The binder covers a largely acidic surface of a BON domain-containing protein from Bacteriovorax, where a helix lies beside a strand and its adjoining loops. This surface offers both side chains and backbone groups as partners.

Target sequence: MSERNIVIRSNEQVRKEIYKAVGEESGIDVHVHDGIVRLTGVVDTEESLDFIESTIRELPGVDDVENELTVKIVQ

Starting antibody Fv: VH: EVQLLESGGGLVQPGGSLRLSCAASGITLSSHYNLYWVRQAPGKGLEWIGSIINGARIRTYYADSAKGRFTISRDNSKNTLYLQMNSLRAEDTAVYYCARDRPGSTRAMALWGQGTLVTVSS VL: DIQMTQSPSSLSASVGDRVTITCQASESVNSFYLAWYQQKPGKAPKLLIYRTSSLQSGVPSRFSGSGSGTDFTLTISSLQPEDFATYYCQQAIFNRNRKITFGGGTKVEIK

A model of the two together, with the target as the first chain:
Amino acid sequence: MSERNIVIRSNEQVRKEIYKAVGEESGIDVHVHDGIVRLTGVVDTEESLDFIESTIRELPGVDDVENELTVKIVQ
Amino acid sequence: EVQLLESGGGLVQPGGSLRLSCAASGITLSSHYNLYWVRQAPGKGLEWIGSIINGARIRTYYADSAKGRFTISRDNSKNTLYLQMNSLRAEDTAVYYCARDRPGSTRAMALWGQGTLVTVSS
Amino acid sequence: DIQMTQSPSSLSASVGDRVTITCQASESVNSFYLAWYQQKPGKAPKLLIYRTSSLQSGVPSRFSGSGSGTDFTLTISSLQPEDFATYYCQQAIFNRNRKITFGGGTKVEIK
């Protein structure tokens, strides 16, 4: 009988994994509740906005992402 | 080319059951897109029926009109989304569409199938 | 549940006219998840606008969206014959029953 690790992730554990994956200096605010991740903040490009979401969606404990990031307007 | 194709519609008696399929091509349903069922009764507007969210855990959500009677599921090996409809009523008569999210978690349905007609009549 | 009330339910306008369609929510909705669709008879809906004001790829620039809170508008700056269709707004809030609600539709007829 093989042992199974049942991974139970708290909101804070998932939040920490997100910052580890996208970088703590990203300027992104991350809120996690029951596998639902809300992202707010400003990123430099549309490509970064999409990449950050794609990265987060692949993490364990992430069920869905509410992407409320905006792209910085540059003069 | 990315396509969604619904099938399984037809005539069914009240109280009956029917399973609709939505076959995807050009995309993989195991991707990180949200999928939807939306219906439109003849001459009426659009009504969201339910959602399936592809994530670490599969989550499904249903309109009140569908709860307890309809079930959304997927089969990744067949790249197909399903709508199981039980205890059908005359008011379930509609064209049923499957739809996929626009990338970026917008909850905006950018890709639609052609629809399949379900008629519930005695 | 959030009700989405579209106004007007139908309208007739001439080619070249500016057309404004409104959508009013029964409570504040999230602008990031507000969308507009066009549907022609016998066809599936087509996404026009997402995130309240972002234009979907391939949609003519005469379409625009605006609004916040409970009040949202779709504007066609210069109506064309191919814009004969029914238009629907859509809201999605994520944090409760995660229900999606469409407006009742606005039928646009070209005079």
């Amino acid at each position: 009988m093989s042992e199974r690790n049942i991974v139970i992730r708290s909101n804070e554990q998932v939040r920490k994994e997100i910052y580890k994956a996208v970088g703590e200096e990203s300027g992104i605010d991350v809120h996690v509740h029951d596998g639902i991740v809300r992202l707010t903040g400003v990123v430099d490009t549309e490509e970064s906005l999409d990449f950050i979401e794609s990265t987060i969606r692949e993490l364990p404990g992430v069920d869905d992402v509410e992407n409320e990031l905006t792209v910085k307007i540059v003069q | 080319e990315v396509q969604l194709l619904e099938s399984g519609g037809g005539l069914v008696q009240p109280g009956g059951s029917l399973r609709l399929s939505c076959a995807a091509s050009g995309i993989t349903l195991s991707s990180h897109y949200n999928l939807y069922w939306v219906r439109q009764a003849p001459g009426k507007g659009l009504e969201w029926i339910g959602s399936i969210i592809n994530g670490a855990r599969i989550r499904t959500y249903y309109a009140d009109s569908a709860k307890g009677r309809f079930t959304i599921s997927r089969d990744n090996s067949k790249n197909t989304l399903y709508l199981q409809m039980n205890s059908l009523r005359a008011e379930d008569t509609a064209v049923y569409y499957c739809a996929r999210d626009r990338p970026g978690s917008t909850r905006a349905m950018a890709l639609w199938g052609q629809g399949t007609l379900v008629t519930v009549s005695s | 549940d959030i009700q989405m009330t579209q106004s007007p339910s139908s309208l007739s306008a001439s080619v070249g006219d500016r057309v404004t369609i409104t959508c009013q929510a029964s409570e504040s909705v999230n602008s990031f998840y507000l969308a507009w669709y066009q549907q022609k008879p016998g066809k599936a809906p087509k996404l026009l606008i997402y995130r309240t004001s972002s234009l979907q790829s391939g949609v003519p620039s005469r379409f625009s969206g605006s609004g916040s809170g409970t009040d949202f508008t779709l504007t066609i700056s210069s109506l064309q014959p191919e814009d004969f269709a029914t238009y629907y707004c859509q809201q999605a809030i994520f944090n409760r029953n995660r229900k999606i609600t469409f407006g009742g539709g606005t039928k646009v007829e070209i005079k």

Numbering is sequential along each chain. Binder residues are marked heavy or light, and all others belong to the target. Each step changes the parent sequence, the best design so far. All structures and outcomes described here are computed predictions about the interface, not measurements.

Step 1 makes heavy R59→S and heavy S105→A. The arginine forms a salt bridge with D63, while the original serine only grazes E53. The modelled interface improves, and both changes are kept. Heavy S59 has no stable partner and heavy A105 still grazes E53, but heavy H32 gains a hydrogen bond to the backbone of target R57, and light R51 settles against L49. The lost bridge may be dispensable because heavy R57 also pairs with D63.

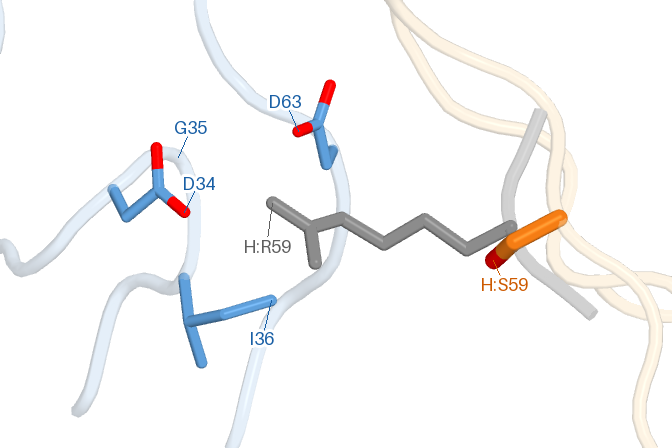
Heavy R59→S near D34, I36 and D63, with the old side chain gray, the new one orange and target residues blue. These views use one predicted model apiece and draw its polar contacts as dashes; a bond that most other predictions lack is treated as absent in the text.

Step 2 combines heavy R57→S, heavy P103→G and light Y33→F. The arginine bridges to D34 and D63, the proline brushes D50 and S54, and the tyrosine rests on E66 while hydrogen-bonding to the N67 backbone. The variant is far inferior by the score and cannot be placed reliably. Losing the positive charge or the tyrosine hydroxyl could be responsible, as could a more flexible loop.

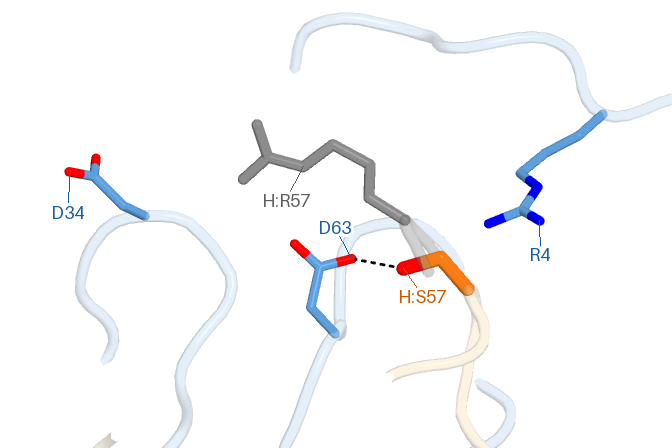
Heavy R57→S beside D34 and D63.

Step 3 pairs heavy A56→P with heavy R57→N. The alanine touches G61 and shares a backbone hydrogen bond with V62, next to the arginine's salt bridges. These changes are expected to hurt badly, and no dependable binding mode emerges. Proline lacks a backbone NH and asparagine lacks charge, so either could loosen this loop's hold.

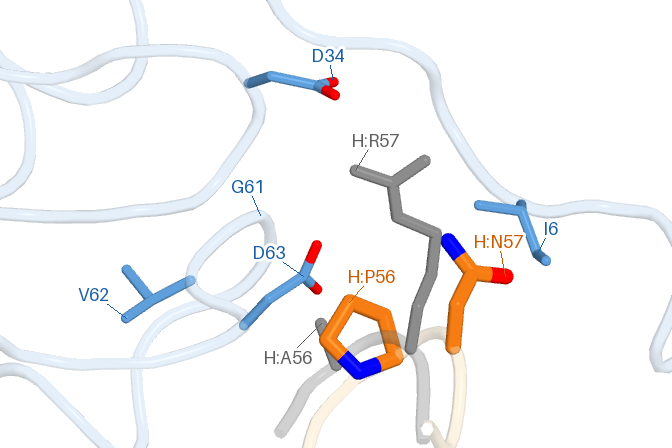
Heavy A56→P and heavy R57→N overlaid on the parent pose, near D34, G61, V62 and D63.

Step 4 introduces heavy A56→R, heavy R102→H and heavy G104→H. In the parent sequence, the alanine meets G61 and V62, the arginine pairs with D50, and the glycine backbone bonds to E53. The modelled interface deteriorates sharply, leaving the geometry uncertain. Two small residues become bulky, which may cause crowding, and mostly neutral histidine is probably a poor partner for aspartate.

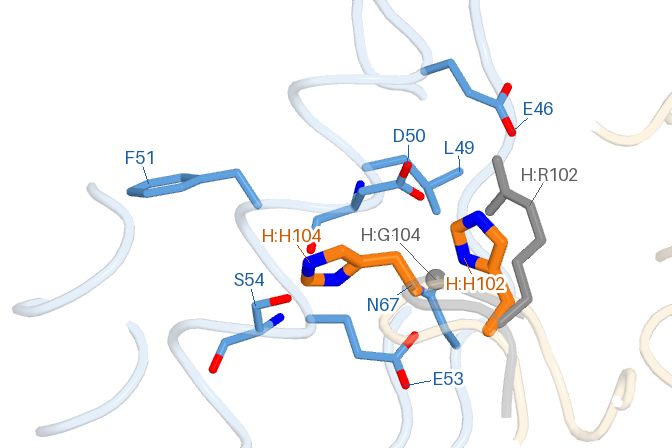
Heavy G104→H and heavy R102→H overlaid on the parent pose, near E46, D50 and E53.

Step 5 tries heavy A56→S, light Y33→F and light Y50→I. The alanine lies against G61, light Y33 engages E66 and N67, and light Y50, a framework residue, hydrogen-bonds to E46. The set is predicted to be very harmful, with no trustworthy placement. Both tyrosine replacements remove a hydroxyl, suggesting a cost in polar contacts.

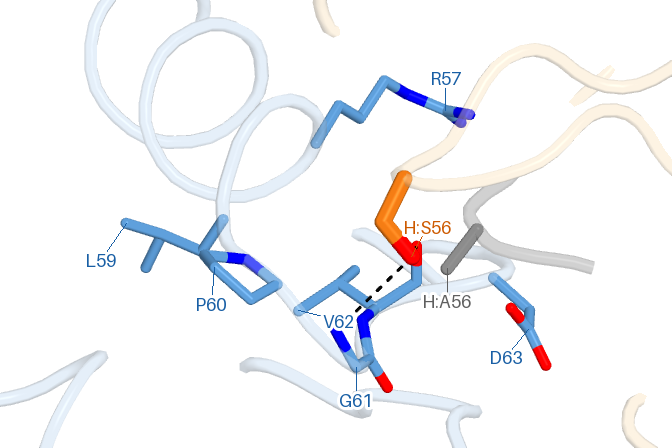
Heavy A56→S beside P60, G61 and V62.

Step 6 makes heavy R102→H and light N95→Y. The arginine bridges to D50, whereas the asparagine has no lasting contact. By the score the result is far inferior, and its orientation is unresolved. A lost charge pair is a plausible cause, although the added aromatic bulk may also matter.

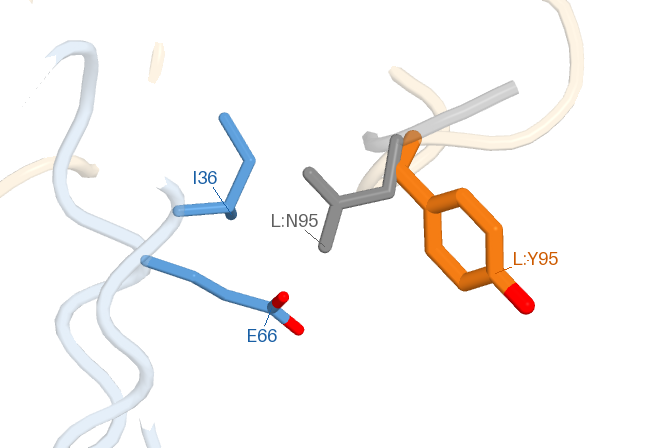
Light N95→Y overlaid on the parent pose, near I36 and E66.

Step 7 joins light Y33→F to light F94→S. The tyrosine contacts E66 and the N67 backbone, and light F94 lies across I36, D64 and E66. The modelled interface deteriorates greatly and has no reliable arrangement. Removing a hydroxyl and a ring together probably weakens both hydrogen bonding and packing along the strand.

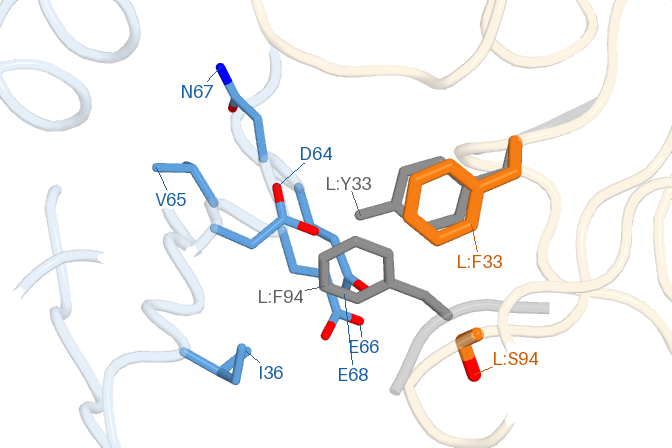
Light Y33→F and light F94→S overlaid on the parent pose, near I36, D64, E66 and N67.

Step 8 brings heavy R57→K, heavy R102→Y and light Y33→L. The first arginine pairs with D34 and D63, the second with D50, and the tyrosine meets E66 and N67. The combination is expected to hurt severely, and the binder's position is uncertain. Lysine retains charge but not arginine's broad hydrogen-bonding group, while the other changes remove a charge and a phenol ring. Any of these losses could contribute.

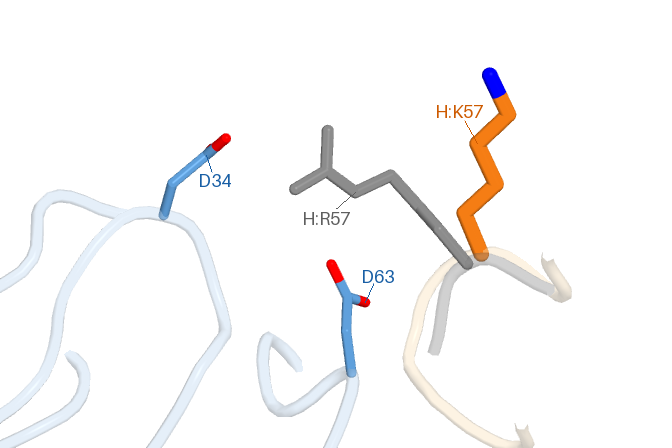
Heavy R57→K overlaid on the parent pose, beside D34 and D63.

Step 9 tests heavy A56→F and heavy G104→K, at residues whose backbones bond to V62 and E53 respectively. The pair is predicted to be strongly harmful and yields no convincing complex. Where a backbone approaches the target so closely, there may be little room for a large side chain.

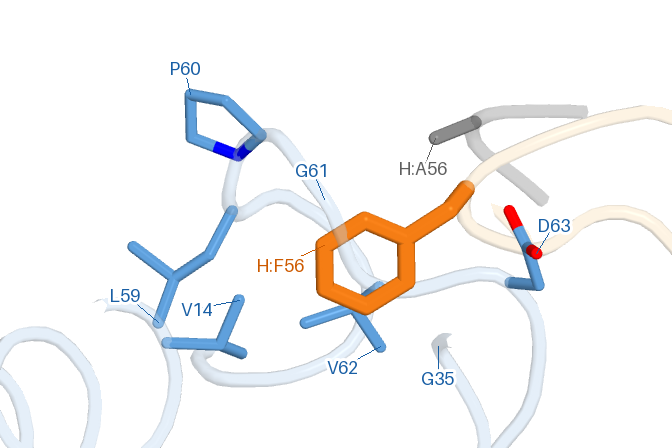
Heavy A56→F overlaid on the parent pose, near G61, V62 and D63.

Step 10 makes heavy I53→L and light F32→M. The isoleucine sits against D64, and the phenylalanine covers E68 and T70. This variant is much inferior by the score. Leucine still meets D64, but methionine only skims N67, E68 and L69. Heavy A56 loses G61 and V62, and heavy H32 loses its bond to target R57. Hydrophobicity alone seems insufficient, with branching or ring shape likely contributing to the fit.

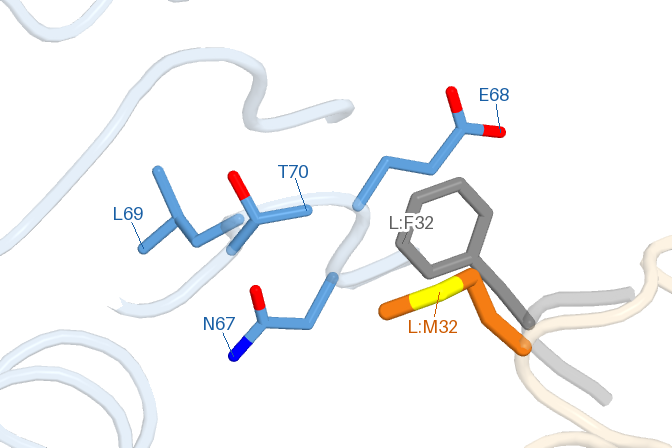
Light F32→M beside N67, E68, L69 and T70.

Step 11 combines heavy A56→V, heavy R57→W and heavy R107→K. The first two positions contact G61, V62, D34 and D63, while heavy R107 bridges to D64 close to the like charge of target R57. The modelled interface deteriorates severely, with no credible docking. Added bulk and lost charge in the loop may explain this, and lysine would not remove the nearby repulsion.

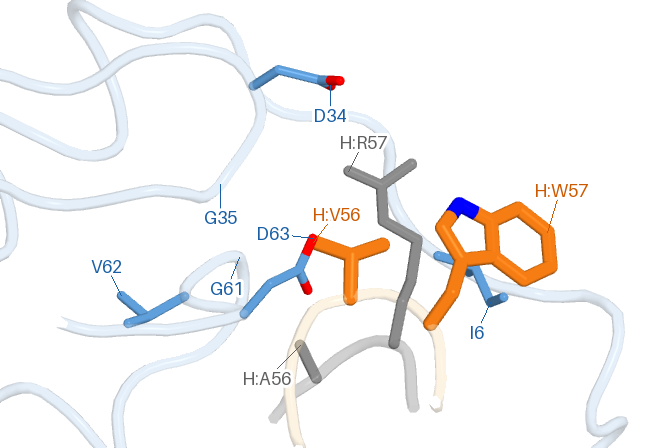
Heavy A56→V and heavy R57→W overlaid on the parent pose, near D34, G61, V62 and D63.

Step 12 pairs heavy I53→T with light R51→W. The isoleucine touches D64, and the arginine bridges to E46 while leaning on L49. The changes are expected to hurt greatly, and the complex is poorly defined. Threonine offers less packing surface and tryptophan cannot form a salt bridge, so either may be at fault.

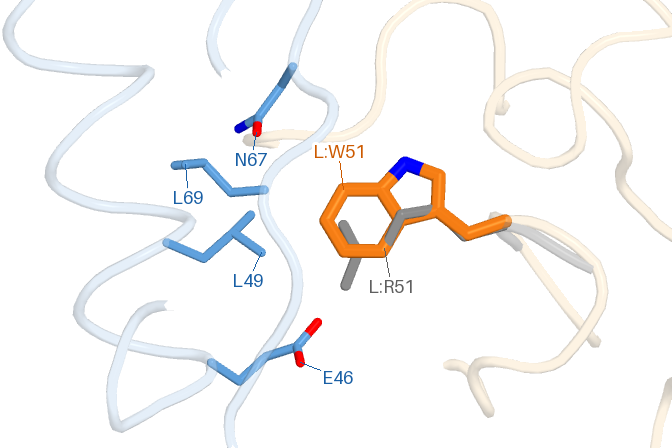
Light R51→W overlaid on the parent pose, near E46, L49, N67 and L69.

Step 13 makes heavy S59→R, heavy T106→S and light F32→H. Heavy S59 lacks a regular partner, the threonine hydrogen-bonds to E53, target R57 and the V65 backbone, and the phenylalanine covers E68 and T70. Together they are predicted to be helpful, and all three enter the parent sequence.

The restored arginine bridges to D34 and D63 and lies against I36. Heavy S106 bonds to E53 and target R57, and light H32 to the N67 and L69 backbones. Light R51 gains a bridge to D50 and light S54 a bond to E46, although heavy H32 leaves target R57 and heavy G104 loses its bond to E53. The new polar contacts plausibly outweigh the losses. Since both removing and restoring heavy R59 accompany gains, its own value remains unsettled.

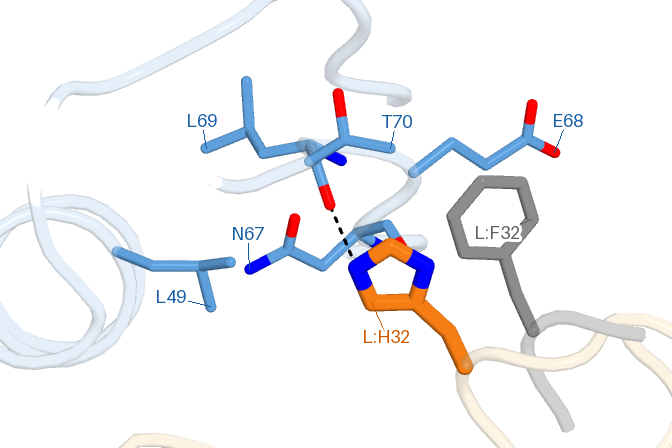
Light F32→H beside N67, E68, L69 and T70.

Step 14 introduces heavy Y33→L and light H32→F. This tyrosine has no persistent target contact, while the histidine bonds to the N67 and L69 backbones. The result is superior by the score, and both changes carry forward. Leucine just reaches D50, and phenylalanine again covers E68 and T70. The binder shifts, so that heavy H32 hydrogen-bonds to D50 and meets S54 in place of E58, and heavy A56 leaves G61 and V62. The smaller leucine may let its neighbour settle onto the helix, though the two changes cannot be separated.

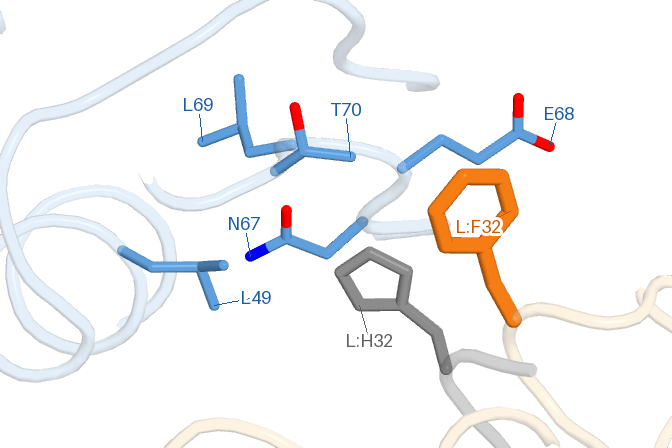
Light H32→F beside N67, E68, L69 and T70.

Step 15 tries light F32→I and light F94→N. The first ring covers E68 and T70, and the second spans D64, V65 and E66. The modelled interface deteriorates sharply, so the parent sequence stands. Isoleucine retains only E68, and asparagine finds no stable partner. The binder shifts, returning heavy A56 to G61 and V62 and taking heavy H32 off D50 and S54. Broad rings probably cover this strand better than smaller side chains.

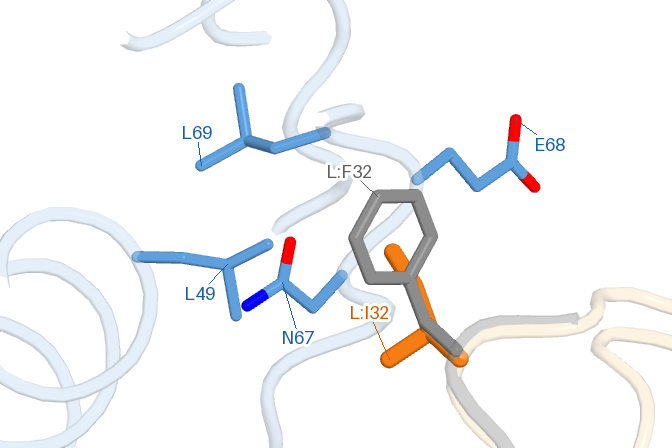
Light F32→I near L49, N67, E68 and L69, with the parent binder overlaid on the new pose.

The best design comes from step 14. It is far superior to the start by the score, and its interface is confidently predicted. After the reversions, its net changes are heavy Y33→L, heavy S105→A and heavy T106→S.

Final sequence: VH: EVQLLESGGGLVQPGGSLRLSCAASGITLSSHLNLYWVRQAPGKGLEWIGSIINGARIRTYYADSAKGRFTISRDNSKNTLYLQMNSLRAEDTAVYYCARDRPGASRAMALWGQGTLVTVSS VL: DIQMTQSPSSLSASVGDRVTITCQASESVNSFYLAWYQQKPGKAPKLLIYRTSSLQSGVPSRFSGSGSGTDFTLTISSLQPEDFATYYCQQAIFNRNRKITFGGGTKVEIK

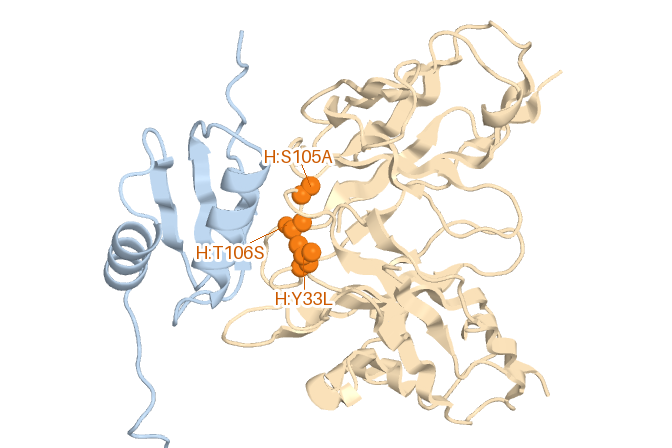
The final complex, with the target pale blue, the binder pale orange and side chains that differ from the start as orange spheres.

The predictions favor arginines facing this target's acids: heavy R57 and heavy R59 at D63, heavy R107 and light R98 at D64, and heavy R102 at E46. Along the strand they favor aromatic rings at light F32 and light F94, with histidine a possible alternative at the former, and branched heavy I53 against D64. Light Y33 and light R51 supply hydrogen bonds to the target backbone, while heavy H32 and light Y50 bond to the helix. Small residues seem to suit heavy A56 and heavy G104, where the binder's own backbone makes contact. Because every step combines changes, these preferences are inferences, but they argue against enlarging those small positions, stripping contacting tyrosines of their hydroxyls, shrinking the rings on the strand, or replacing heavy R57 and heavy R102.